Scientist: The target is a cyanovirin-N domain-containing protein from sordariomyceta: MHFNFPVVLTTLALATAATADRLIVNHYGFLSGNTYTGTFVTKYDSYIIGNVDGCHTNPGVPALNRLCMDFGKRRGHFTFNGQGKRCLKETSNDFAHCSDDFAWATCSKLYYDEVKCTW

The starting minibinder is: NNDAGVVYSEEDREAAFALAVRRARGMSKEEIRRILRKRPHVKLSESMLERIFRLVEELRRKYGRFSMDMQEELREKVKELLDQ

Colleague: All structures and effects here are model-based predictions, untested by experiment.

Scientist: In the binder, do glutamine in place of Glu11, tyrosine in place of Phe17 and glutamate in place of Lys79 make the association less stable?

Colleague: Yes, predicted stability falls. Position 11, in helix 1, loses its hydrogen bond to target Trp104. The other two keep their packing, but binder Arg75 loses backbone hydrogen bonds to target Phe30 and Gly33. No single replacement can be blamed.

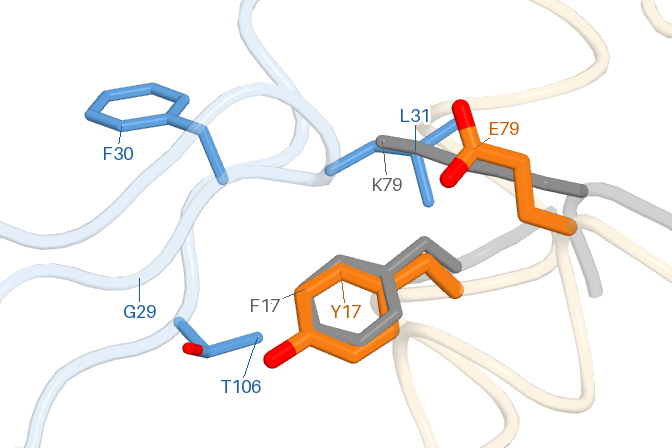
Tyrosine replacing Phe17 and glutamate replacing Lys79 near target Phe30 and Leu31, with old side chains gray, new ones orange and target residues blue. Only one of the repeated predictions is pictured each time, with dashes for its possible hydrogen bonds; the text counts only contacts that most of the models share.

Scientist: What consequence does lysine in place of Leu59 have for binding?

Colleague: Essentially none is predicted. Neither side chain at this helix 3 position makes lasting contact with the target, and the starting sequence remains the working design.

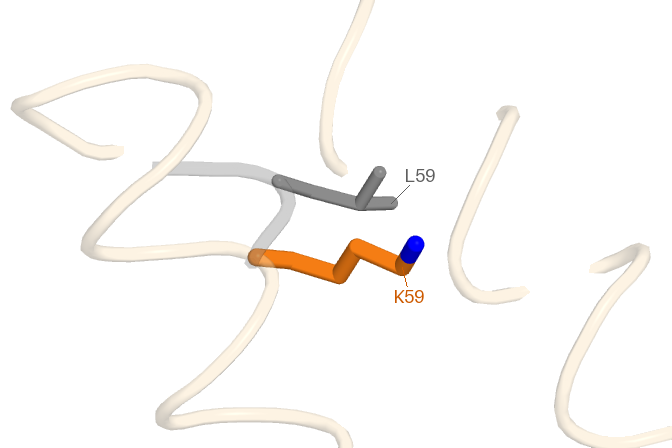
Lysine replacing Leu59, with no target residue close enough to draw.

Scientist: Tell me if threonine in place of Arg75 compromises binding.

Colleague: Yes, predicted binding suffers. From helix 4, arginine hydrogen-bonds to target Asn34 and the backbone of target Phe30, Leu31 and Gly33. Threonine only grazes that leucine, and is probably too short to sustain the network.

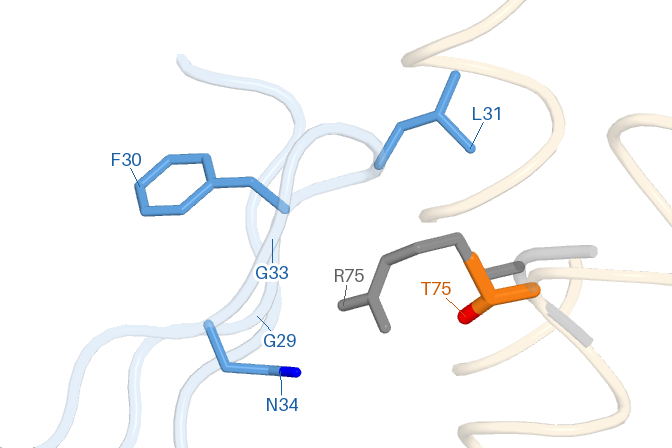
Threonine replacing Arg75 near target Phe30, Leu31, Gly33 and Asn34.

Scientist: Do tyrosine in place of Phe17, glutamate in place of Val21 and phenylalanine in place of Met68 tighten or loosen the modelled complex?

Colleague: They loosen it. Tyr17 packs as before, Glu21 adds a hydrogen bond to target Thr106, and position 68 trades target His27 for target Arg74. Binder Glu72 and Arg75 each lose a hydrogen bond, which may outweigh the gain.

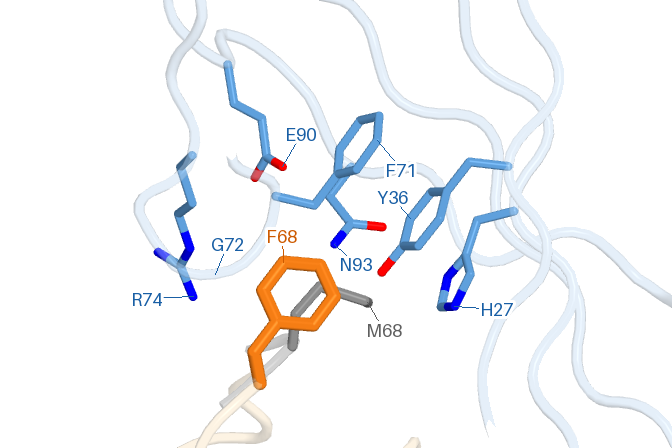
Phenylalanine replacing Met68 near target His27, Tyr36 and Arg74.

Scientist: Do phenylalanine in place of Ala18, histidine in place of Arg39 and glutamate in place of His41 destabilize the association?

Colleague: No, it is predicted to be more stable, and this mutant becomes the working design. Alanine in helix 1 touches only target Trp104, whereas phenylalanine also reaches target Ala105 and Thr106. In the binder's loop, position 39 still meets the tryptophan and position 41 makes no lasting contact. Binder Arg22 and Val42 gain contacts with target Phe95 and Trp104, respectively. The ring plausibly buries more surface, though the replacements share the credit.

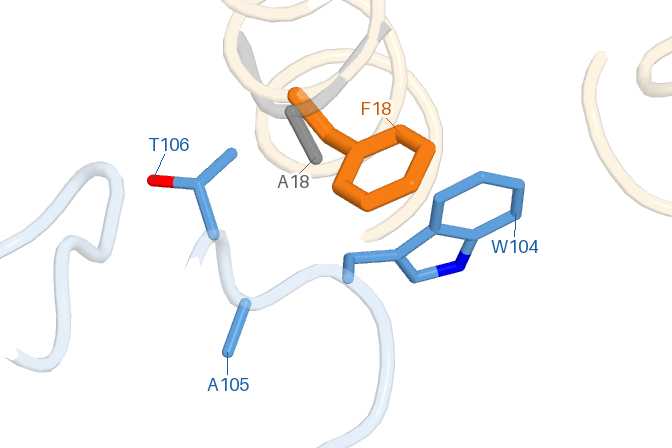
Phenylalanine replacing Ala18 near target Trp104, Ala105 and Thr106.

Scientist: What does aspartate in place of Glu73 do to binding?

Colleague: Predicted binding is about the same, so glutamate stays. Neither acid at this helix 4 position engages the target steadily.

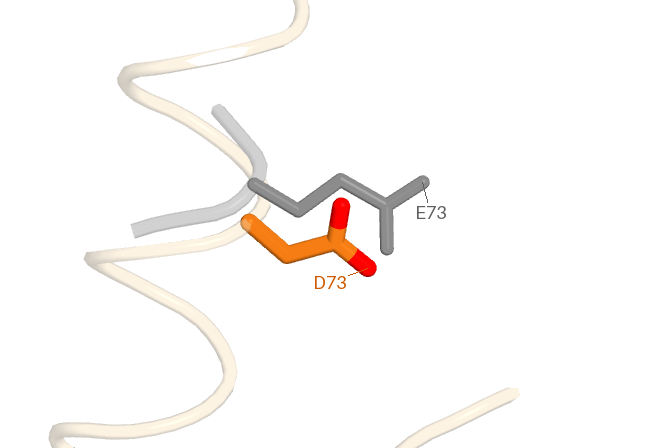
Aspartate replacing Glu73, with no target residue close enough to draw.

Scientist: Tell me if glutamate in place of Phe18 compromises binding.

Colleague: Yes, in the model it does. Glutamate touches the same residues and even hydrogen-bonds to the backbone of target Ala105. Burying a charge beside target Trp104 probably costs more than that bond returns.

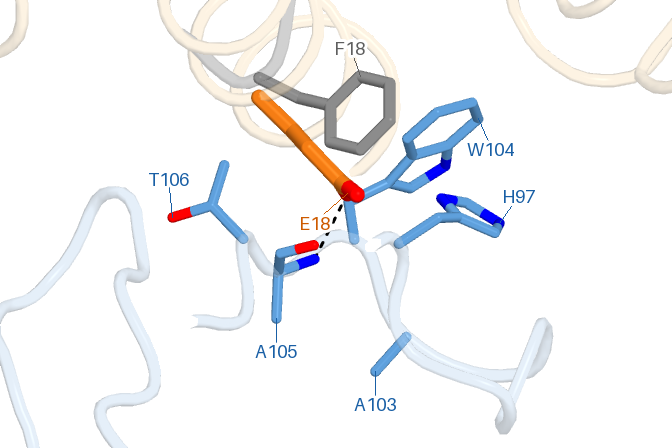
Glutamate replacing Phe18 near target Trp104, Ala105 and Thr106.

Scientist: Does glutamate in place of Arg13 tighten or loosen the complex?

Colleague: It loosens the modelled complex greatly. Both side chains merely brush target Leu31 from helix 1, so contacts don't explain it. The charge reversal may act at longer range.

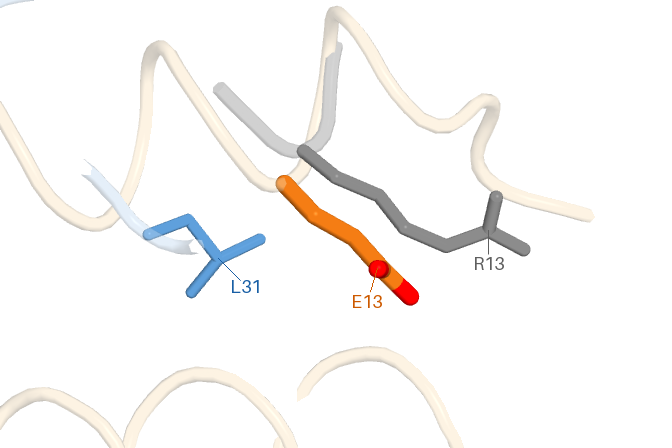
Glutamate replacing Arg13 near target Leu31.

Scientist: Do lysine in place of Arg22, asparagine in place of Arg25 and valine in place of Arg75 make the association less stable?

Colleague: Yes, far less stable by prediction, and the binder can no longer be placed reliably. In the working design, Arg22 and Arg25 in helix 1 lie against target Phe95, and Arg25 hydrogen-bonds to target Asn93 and Ser108. Replacing them along with Arg75 probably removes anchors from both contacting helices.

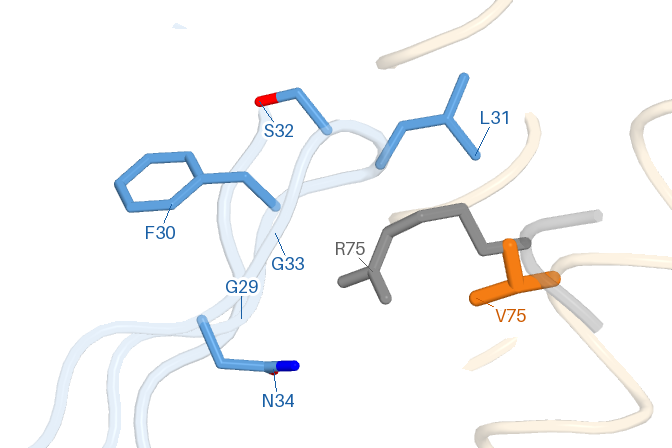
Valine replacing Arg75 near target Phe30, Leu31, Gly33 and Asn34.

Scientist: What consequence does phenylalanine in place of Glu14 have?

Colleague: Predicted binding hardly changes, so glutamate stays. The ring keeps this helix 1 position's contacts with target Leu31 and Trp104 and adds target Phe30, while binder Arg25 loses its bond to the backbone of target Asn93. Gain and loss may cancel.

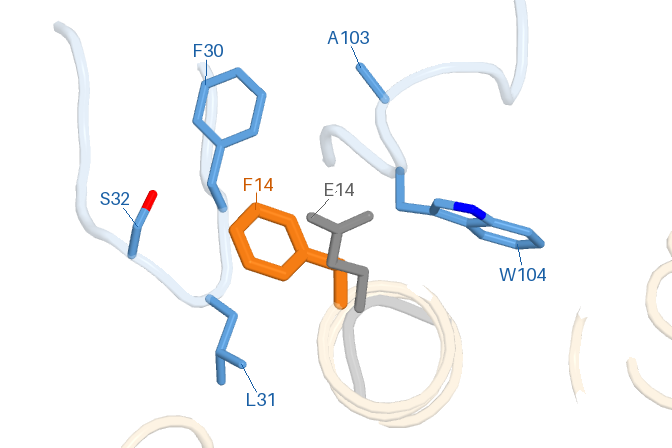
Phenylalanine replacing Glu14 near target Phe30, Leu31 and Trp104.

Scientist: Tell me if valine in place of Arg13, glycine in place of Ala15 and valine in place of Phe18 compromise binding.

Colleague: Yes, predicted binding weakens. Val13 settles against target Leu31 and Val18 keeps its predecessor's partners, but Gly15 nearly loses touch with target Trp104, and binder Glu11 loses its hydrogen bond there. Smaller side chains may cover the tryptophan less well, and glycine can destabilize a helix, but these effects aren't separable.

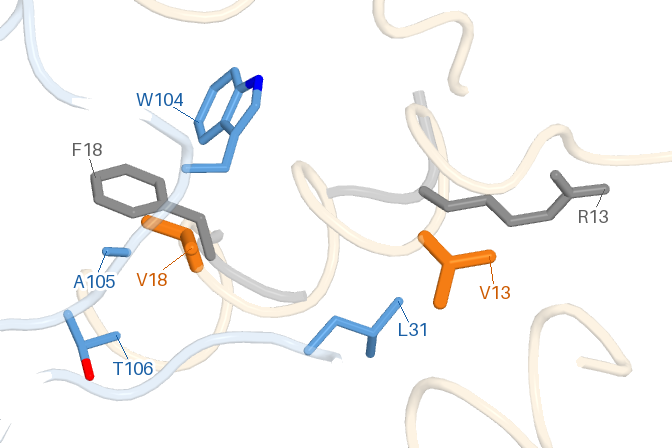
Valines replacing Phe18 and Arg13 near target Leu31, Trp104 and Thr106.

Scientist: Does aspartate in place of Glu72 tighten or loosen the complex?

Colleague: It tightens the modelled complex and joins the working design. Both acids hydrogen-bond from helix 4 to target Asn34, while binder Gln71 loses its bond there, so the contacts show no gain. Perhaps the shorter side chain gives up less freedom on binding.

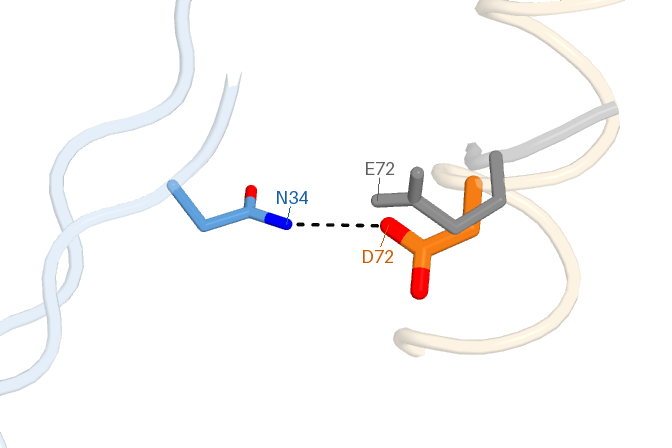
Aspartate replacing Glu72 near target Asn34.

Scientist: Does isoleucine in place of Phe17 make the association less stable?

Colleague: Yes, computed stability drops. The ring in helix 1 rests against target Phe30 and Leu31, whereas isoleucine scarcely reaches the leucine. Binder Arg75 also loses backbone bonds to target Leu31 and Gly33, suggesting that the ring helps seat this stretch against the arginine.

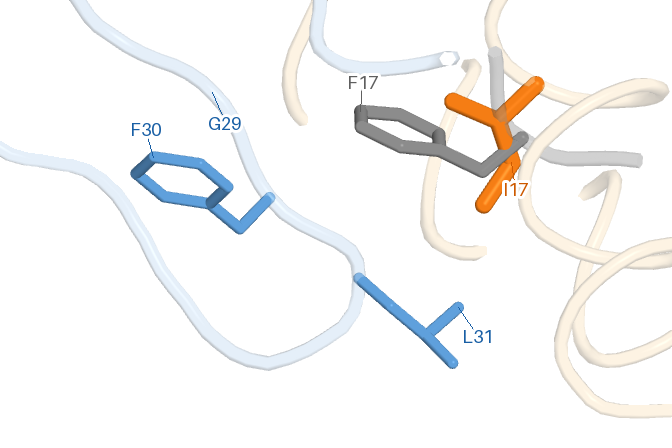
Isoleucine replacing Phe17 near target Gly29, Phe30 and Leu31.

Scientist: How does methionine in place of Asp72 affect binding?

Colleague: Predicted binding becomes much weaker. Methionine only skims target Asn34 and Tyr36, and the hydrogen bond to the asparagine disappears. This spot appears to need a good hydrogen-bond acceptor.

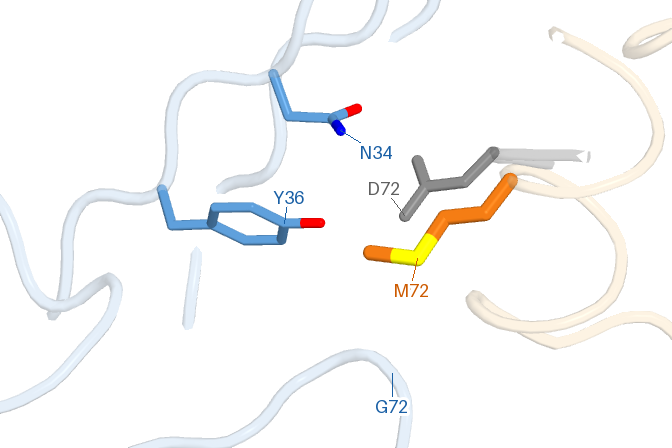
Methionine replacing Asp72 near target Asn34 and Tyr36.

Scientist: Tell me if methionine in place of Arg22 compromises binding.

Colleague: Yes, severely, according to the prediction. Both side chains lie against target Phe95, so contacts leave this unexplained. Arginine's charge, which can interact favorably with an aromatic ring, may be what is missing.

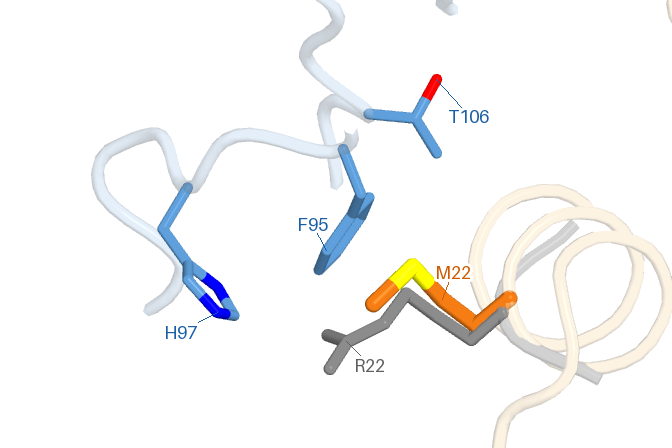
Methionine replacing Arg22 near target Phe95, His97 and Thr106.

Scientist: Does glutamate in place of Asp69 tighten or loosen the complex?

Colleague: It tightens the modelled complex and enters the working design. Either acid touches target Gly72 from helix 4, so the contacts give no reason. Extra length might bring the charge nearer target Arg74, although no salt bridge appears in this mutant.

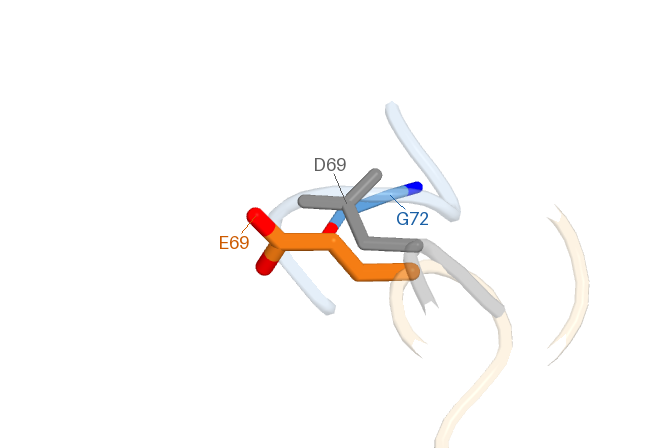
Glutamate replacing Asp69 near target Gly72.

Scientist: In this working design, does aspartate in place of Glu73 make the association less stable?

Colleague: No, predicted stability is again about the same. Even with its neighbors changed, this position has no lasting target contact, and glutamate stays.

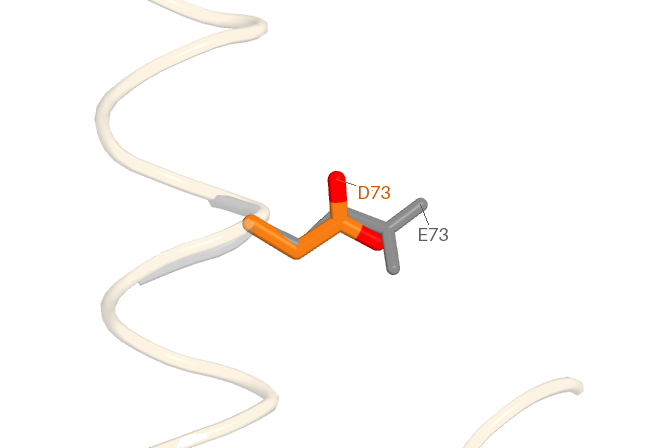
Aspartate replacing Glu73, again with no target residue close enough to draw.

Scientist: What consequence do aspartate in place of Glu11, lysine in place of Arg13 and glutamine in place of Phe66 have?

Colleague: Predicted binding becomes much weaker. Asp11 loses hold of target Trp104, perhaps for lack of reach, and binder Arg25 loses its bonds to target Asn93. Lys13 meets target Leu31, loop residue Gln66 meets target Phe95, and binder Glu69 forms a salt bridge with target Arg74, but these gains evidently don't compensate. Which replacement matters most is unresolved.

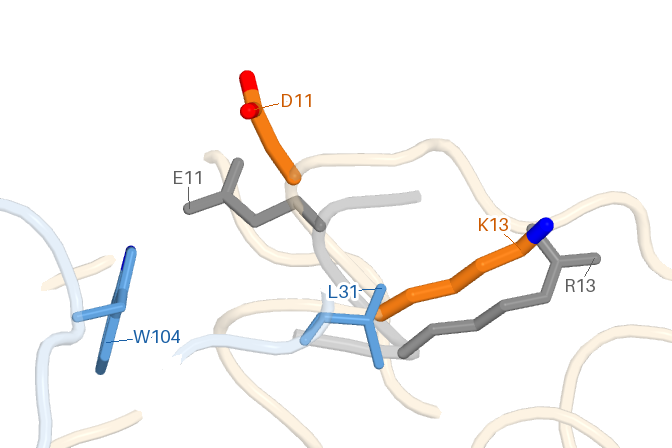
Aspartate replacing Glu11 and lysine replacing Arg13 near target Leu31 and Trp104.

Scientist: Which design comes out best overall?

Colleague: The one carrying Phe18, His39, Glu41, Glu69 and Asp72, predicted to bind far better than the start: NNDAGVVYSEEDREAAFFLAVRRARGMSKEEIRRILRKHPEVKLSESMLERIFRLVEELRRKYGRFSMEMQDELREKVKELLDQ

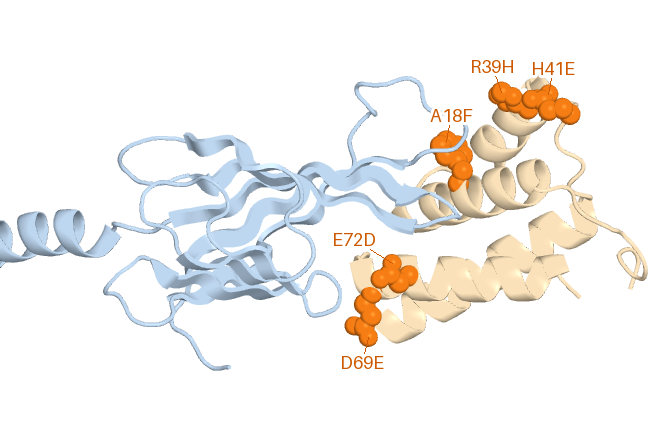
The final complex, with the target pale blue, the binder pale orange and side chains differing from the start as orange spheres.

Scientist: What does this target want from a binder?

Colleague: The predictions favor surrounding target Trp104 with a large nonpolar side chain, phenylalanine, at binder position 18, a hydrogen-bonding Glu11, and packing from positions 14, 15, 35, 39 and 42. Against the target's Phe30 to Asn34 stretch, they favor the ring of binder Phe17, the long hydrogen-bond donor Arg75 and a short acceptor, Asp72. Beside target Phe95 they favor arginines at 22 and 25, and beside target Gly72, glutamate at 69.

They disfavor acids at binder positions 13 and 18, methionine at 22 or 72, isoleucine at 17 and a short side chain at 75. Positions 59 and 73 tolerate the replacements tried. An added contact alone doesn't ensure better predicted binding, especially when existing hydrogen bonds are lost.